Editing a helical minibinder against Maribacter GreAB

An arginine stands on a helix of the target, a long, positively charged side chain among leucines, an alanine and a phenylalanine. The target is the transcription elongation factor GreAB from Maribacter, and the binder is a 75-residue minibinder with three helices.

Target sequence: MGKNVLIVEQKEYVLIKRAINLSTFIQDMTLKAILERYSVALETAKIISESDMPKNIIRINSKVTIEYPDGKLETFQLALPSELGINQNKLSIFTDKGALVFGRMEGISINSTSMQTSERFIIKEVRQRSNNIGLDMVL

Starting binder sequence: NEEEESEKEKEAVKKMRKYVKKSVRETKKKFNKKERKIFNELLKRIEKSNSQLSLLFLFIKASEIAEQLEEERKQ

Modelled complex:
């Protein structure tokens, strides 16, 4: 199987592109590499409207369960950096693991040696949540 | 050396803050006086930020709020 094409909702695509536009200012090499990975991946991404998004595609705020080769399960919510502080089961889309799973389909095997560690796991389950950004969430 | 790297990081943050401020100010102009209050609060936090991650967060948050406000106007 060749390169997997990301499937990205229109508003999420715009948010990530805006973050990529800031990459020239970023000095943190880990964050810069993650943004550059997104930049490459989005060149071939399939961009779909909210109403057409399949429910088995990982999005911002999706609750994701992955299964490791030894059968262990890990569950996290994929989130924007702004939403991390309180819930320790949240993972930023701008981390190595977050970038590996974003825009991917339930059932796909991930086998990567990128960034800091080898990662091998199966995306076992994807559960969707609302992309609510109510005004009281400004901070 | 470490002092040069630290100074480079501070200059990068300063340039990023300037860019983010300009962008949020342009976005704010699309909205009425009541709606602008939220963007004014974001701009205050952007001004005080010394972190590239914080600036990225505030930039994205402003974009999300703008989209939400535009959707509410269509109703």
């Amino acid at each position: 199987m060749g390169k997997n094409v990301l499937i990205v909702e229109q508003k999420e695509y715009v948010l990530i592109k805006r973050a990529i536009n800031l990459s020239t200012f970023i000095q943190d090499m880990t964050l810069k590499a993650i943004l550059e990975r997104y930049s490459v991946a989005l060149e071939t991404a399939k961009i779909i409207s909210e109403s057409d998004m399949p429910k088995n595609i990982i999005r911002i705020n999706s609750k994701v369960t992955i299964e490791y080769p030894d059968g262990k399960l890990e569950t996290f919510q994929l989130a924007l950096p702004s939403e991390l502080g309180i819930n320790q089961n949240k993972l930023s889309i701008f981390t190595d693991k977050g970038a590996l799973v974003f825009g991917r389909m339930e059932g796909i095997s991930i086998n990567s040696t990128s960034m800091q560690t080898s990662e091998r796991f199966i995306i076992k389950e994807v559960r969707q949540r609302s992309n609510n950004i109510g005004l009281d969430m400004v901070l | 050396n470490e002092e040069e790297e630290s100074e480079k990081e501070k200059e990068a943050v300063k340039k990023m803050r300037k860019y983010v401020k300009k962008s949020v100010r342009e976005t704010k102009k699309k909205f009425n006086k009541k709606e602008r209050k939220i963007f004014n609060e974001l701009l205050k936090r952007i001004e005080k930020s010394n972190s590239q991650l914080s600036l990225l967060f505030l930039f994205i948050k402003a974009s999300e709020i703008a989209e939400q406000l535009e959707e509410e106007r269509k109703q």

All structures and outcomes here are computed, with predicted interfaces standing in for experiments. Each variant is compared with the template, the best design so far, and edits always name binder residues.

The first variant, R45M, replaces an arginine in helix 2 with an uncharged methionine. The starting binder has no reliably modelled position on the target, so R45 has no known partners. Computed binding stays about level. The placement remains uncertain, and the template is kept.

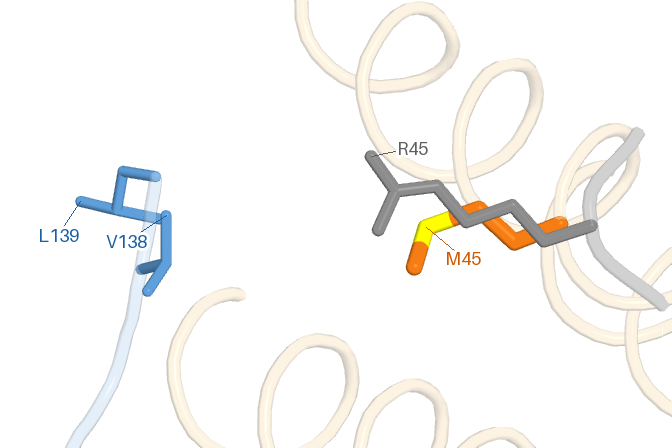
R45M near target V138 and L139, with the old side chain in gray, the new one in orange and target residues in blue. Here and below, any dashes link polar atoms that lie close in one sampled model; the text goes by what most predictions agree on, which may be fewer bonds.

I60Y puts a large aromatic ring in helix 3, in place of an isoleucine whose contacts are likewise unknown. The variant underperforms in silico and is dropped. It also lacks a dependable pose, so contacts cannot explain the loss.

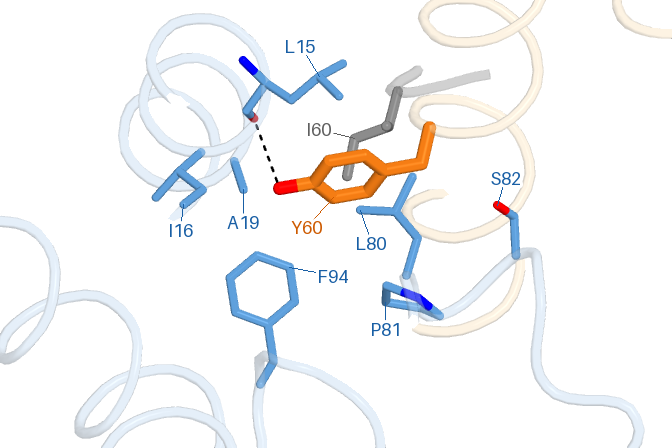
I60Y with target residues including L15, A19, L80 and F94.

I65L moves the branch point of another helix 3 side chain with no assignable partners. Predicted binding is essentially unchanged. The binder still does not settle, and I65 stays.

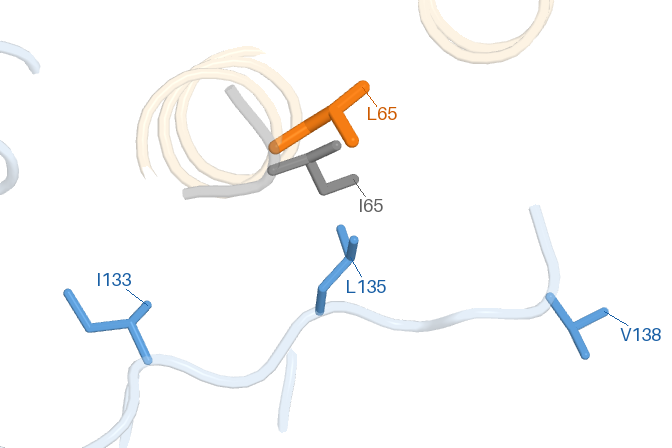
I65L beside target I133, L135 and V138.

I38L makes the same swap in helix 2, again without known contacts. It performs about like the template in silico. No trustworthy pose emerges, and the edit is set aside.

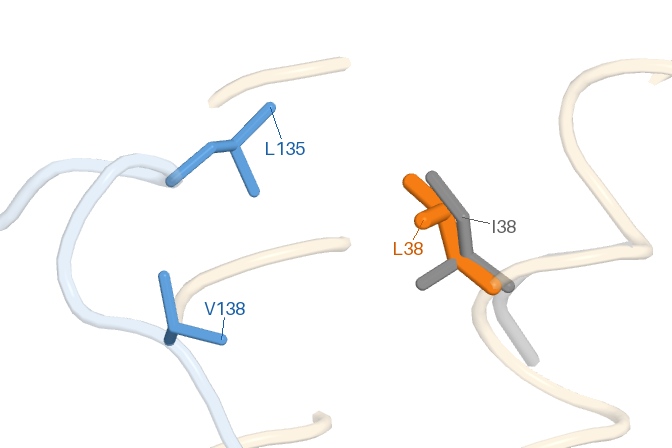
I38L beside target L135 and V138.

K15M removes a positive charge from helix 1, where the lysine has no established partner. The edit is predicted to make little difference. The complex stays ill defined, and K15 is retained.

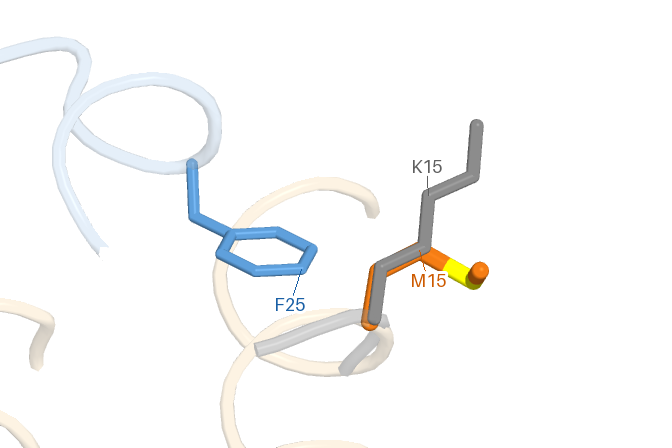
K15M beside target F25.

T27D replaces a helix 1 threonine, also without defined contacts, with a negatively charged aspartate. This variant is predicted to bind far more tightly and becomes the template. The binder now has a defined pose, in which D27 forms a salt bridge with the target's arginine, R18. That charge pair probably helps fix the binder's orientation.

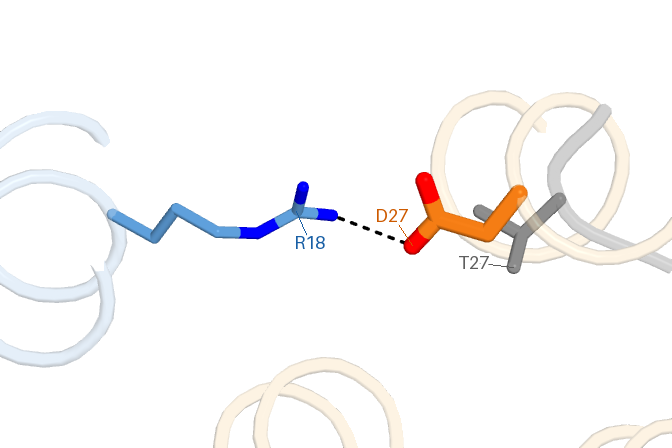
T27D beside target R18.

Q52S+L56Y+I60L+Q68K changes helix 3. In the template, Q52 hydrogen bonds to the backbone of target F25 and Q27 and rests against I26 and Q27. Binder L56 touches target A19 and L31, I60 touches A19 and L80, and Q68 grazes I133, G134 and L135. Computed binding goes down, and the edits are discarded.

The short S52 loses the hydrogen bonds and only brushes target F25. Y56 extends its reach to target L22, I26 and F94, L60 trades L80 for P81, and K68 lies against L135. Binder S23 also loses a hydrogen bond to target R18. The lost bonds, or a tyrosine hydroxyl among nonpolar groups, may be responsible, but no single edit can be blamed.

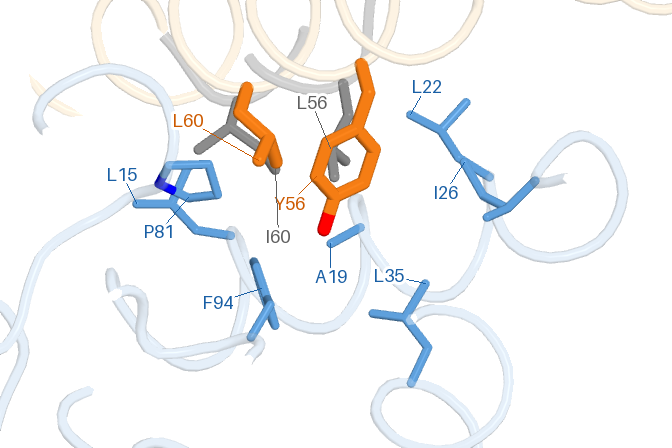
L56Y and I60L with target residues including A19, L22, I26 and F94.

E67D shortens a helix 3 glutamate that lies against target K11 and V14. The edit is predicted to diminish binding, so E67 stays. D67 makes only glancing contact with K11. Since the charge is the same, glutamate's extra methylene probably provides the reach this spot needs.

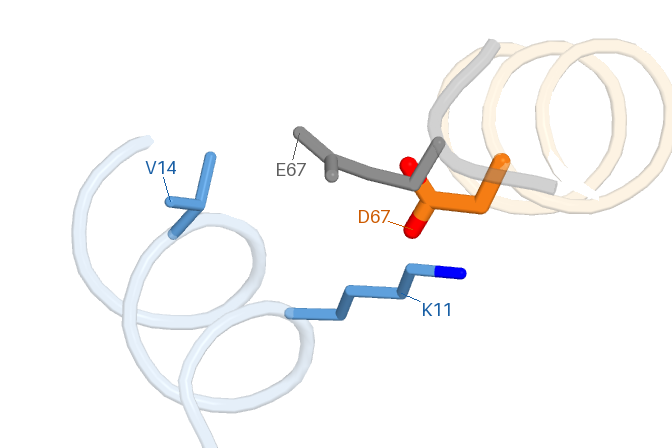
E67D beside target K11 and V14.

Y19D puts an aspartate in helix 1, where the tyrosine rests on target L22 and F25. The variant underperforms by a wide margin in silico and is dropped. D19 finds no lasting partner, and the pose shifts: binder A12, K15 and M16 lose contact with target Q27, F25 and L22, respectively. A new salt bridge from binder R45 to target E83 does not compensate. The ring likely holds helix 1 against a nonpolar surface that a small, charged group cannot cover.

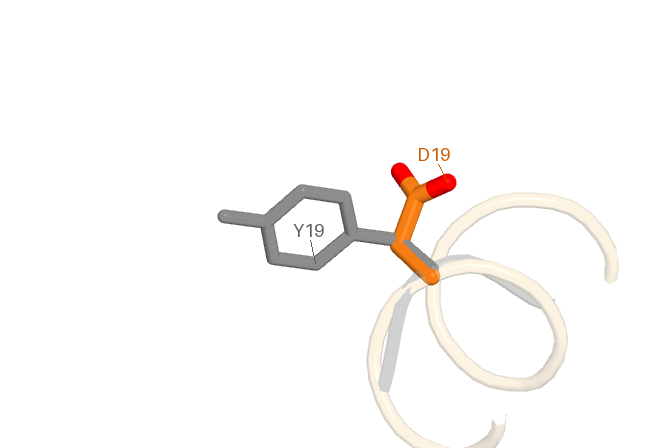
Y19D, with the old binder laid onto the new pose and no target residue close enough to draw.

Q68F introduces an aromatic ring where glutamine skims the target loop at I133, G134 and L135. Computed binding goes up, and this becomes the template. Yet F68 makes no consistent contact in this model, and binder S23 loses its hydrogen bond to target R18. The contacts do not explain the gain.

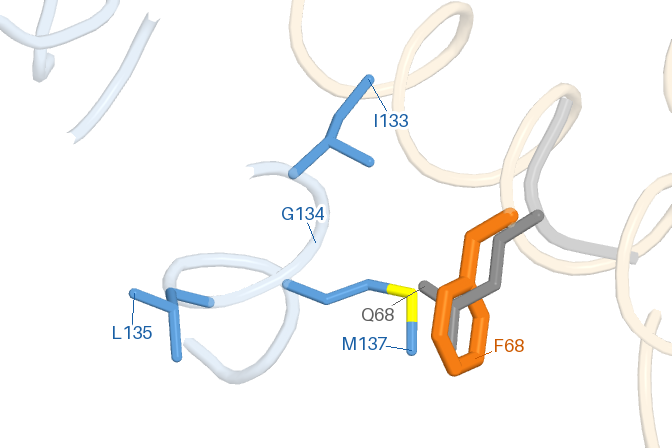
Q68F near target I133, G134, L135 and M137.

L56I+I60V+K61E+I65E alters helix 3. Beforehand, binder L56 touches target A19 and L31, I60 touches A19 and L80, K61 forms a salt bridge with D136, and I65 sits against M137. The variant is predicted to bind much more weakly and is not kept.

Both I56 and V60 lose target A19, although I56 picks up L22 and I26. E61 gives up the salt bridge, and E65 has no stable partner. Reversing a paired charge and making a hydrophobic contact acidic are plausible costs, though this variant cannot separate them.

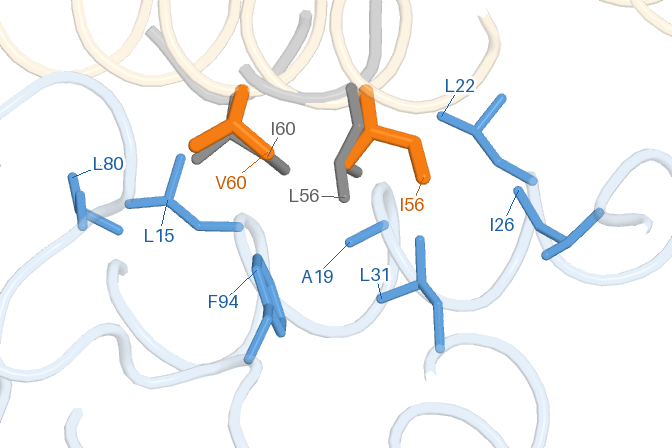
L56I and I60V with target residues including A19, L22, L31 and L80.

I60V alone trims a carbon from the side chain that touches target A19 and L80. Predicted binding holds about steady, and the template keeps I60. V60 retains L80 but loses A19, while binder L56 gains target F94. Valine seems tolerable here, which suggests that the previous large loss involved the other edits.

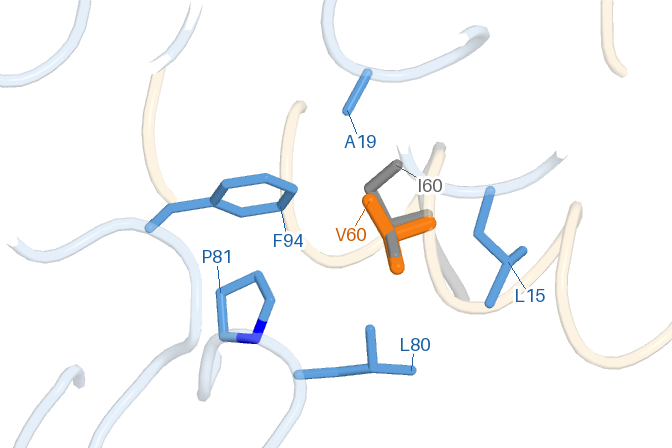
I60V with target L15, A19, L80, P81 and F94.

L56F enlarges the leucine that contacts target A19 and L31. It outperforms the template in silico and replaces it. F56 keeps both partners and adds target L22, L35, P81 and F94, so the ring probably fills a hydrophobic pocket that leucine only partly occupies. The earlier Y56 entered the same region, but its hydroxyl or its companion edits may have offset any benefit.

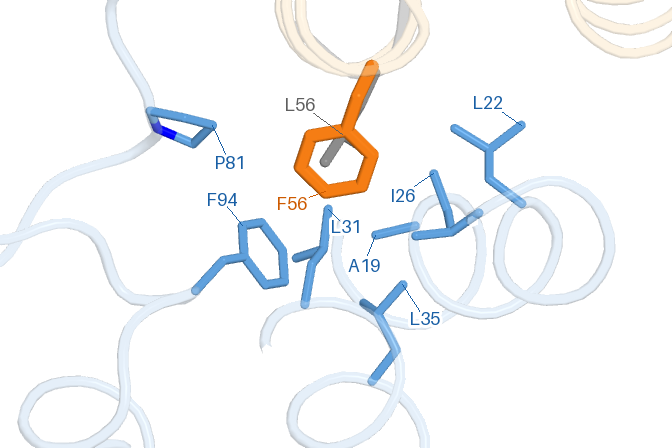
L56F with target residues including A19, L22, L31, L35 and F94.

S23E+F57V+S63V+F68E spans helices 1 and 3. In the current template, S23 has no persistent partner, F57 lies over target P81, S82 and E83, S63 touches and hydrogen bonds to R18, and F68 now meets G134. The combination is predicted to boost binding and is carried forward.

E23 joins D27 in a salt bridge to target R18, and binder K30 no longer sits near that like charge. V63 gives up the hydrogen bond but lies against target L15 and R18. V57 keeps P81 and S82 while leaving E83, which now pairs with binder K61. E68 contacts target I133 and L135. Better charge pairing is a likely contributor, but the credit belongs to the set.

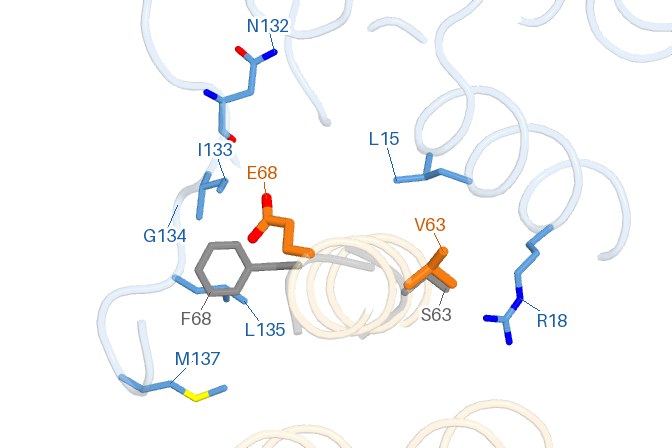
F68E and S63V with target residues including L15, R18, I133 and L135.

E9Q neutralizes a helix 1 glutamate that only brushes target Q27. Computed binding hardly moves, and the template stands. Q9 makes the same light contact, so charge seems unimportant at this edge.

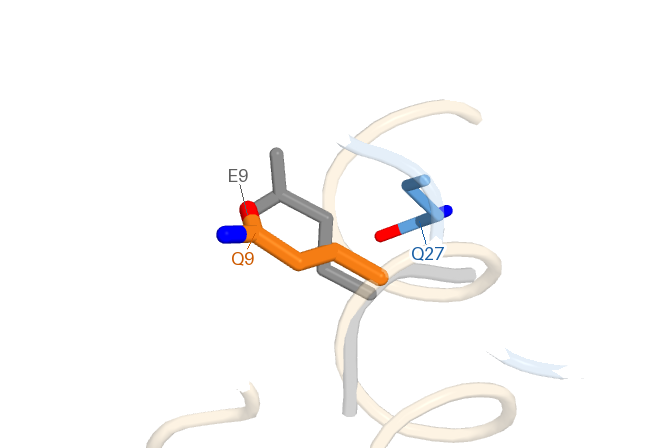
E9Q beside target Q27.

N1S changes the binder's N-terminal residue, which has no regular contact with the target. The variant is on a par with the template in silico and is not adopted. S1 also stays clear of the interface, which likely explains the tie.

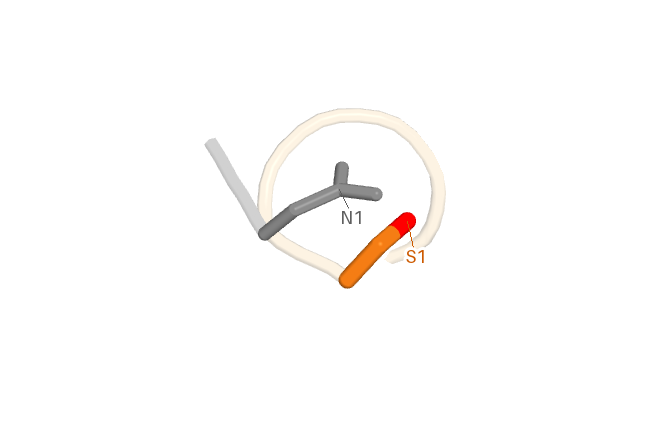
N1S, with no target residue close enough to draw.

The best design overall is S23E+T27D+L56F+F57V+S63V+Q68E, with position 68 having passed through phenylalanine. It has a confidently modelled interface and is predicted to bind far more tightly than the starting binder.

Final binder sequence: NEEEESEKEKEAVKKMRKYVKKEVREDKKKFNKKERKIFNELLKRIEKSNSQLSLFVLFIKAVEIAEELEEERKQ

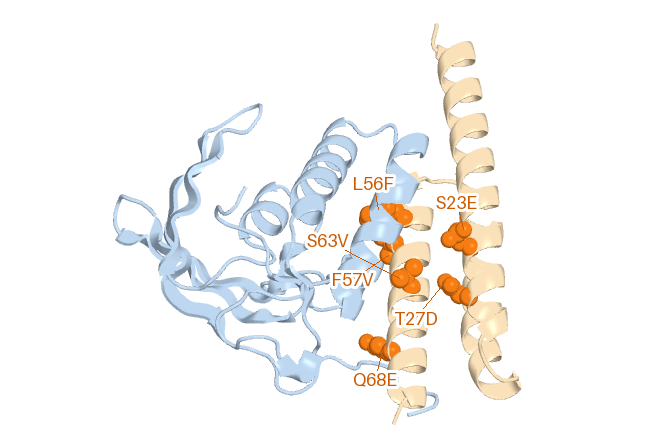
The final complex, with the target in pale blue, the binder in pale orange and side chains that differ from the start as orange spheres.

For this target, the predictions favor acidic side chains facing R18, above all aspartate at binder position 27, with E23 alongside it supported only as part of a set. They also favor a hydrophobic center: phenylalanine at binder position 56 in the pocket of target A19, L22, L31, L35 and F94, tyrosine at 19 over L22 and F25, and isoleucine or valine at 60 near L80. Binder position 67 prefers glutamate, long enough to reach target K11 and V14.

The modelled interface also uses binder Q52 for backbone hydrogen bonds, K61 opposite target E83, and I65 against target L135, though none of these roles is isolated by a single edit. The predictions argue against aspartate at binder positions 19 or 67 and tyrosine at 60, and, less certainly, against shortening Q52 or making 61 and 65 acidic together.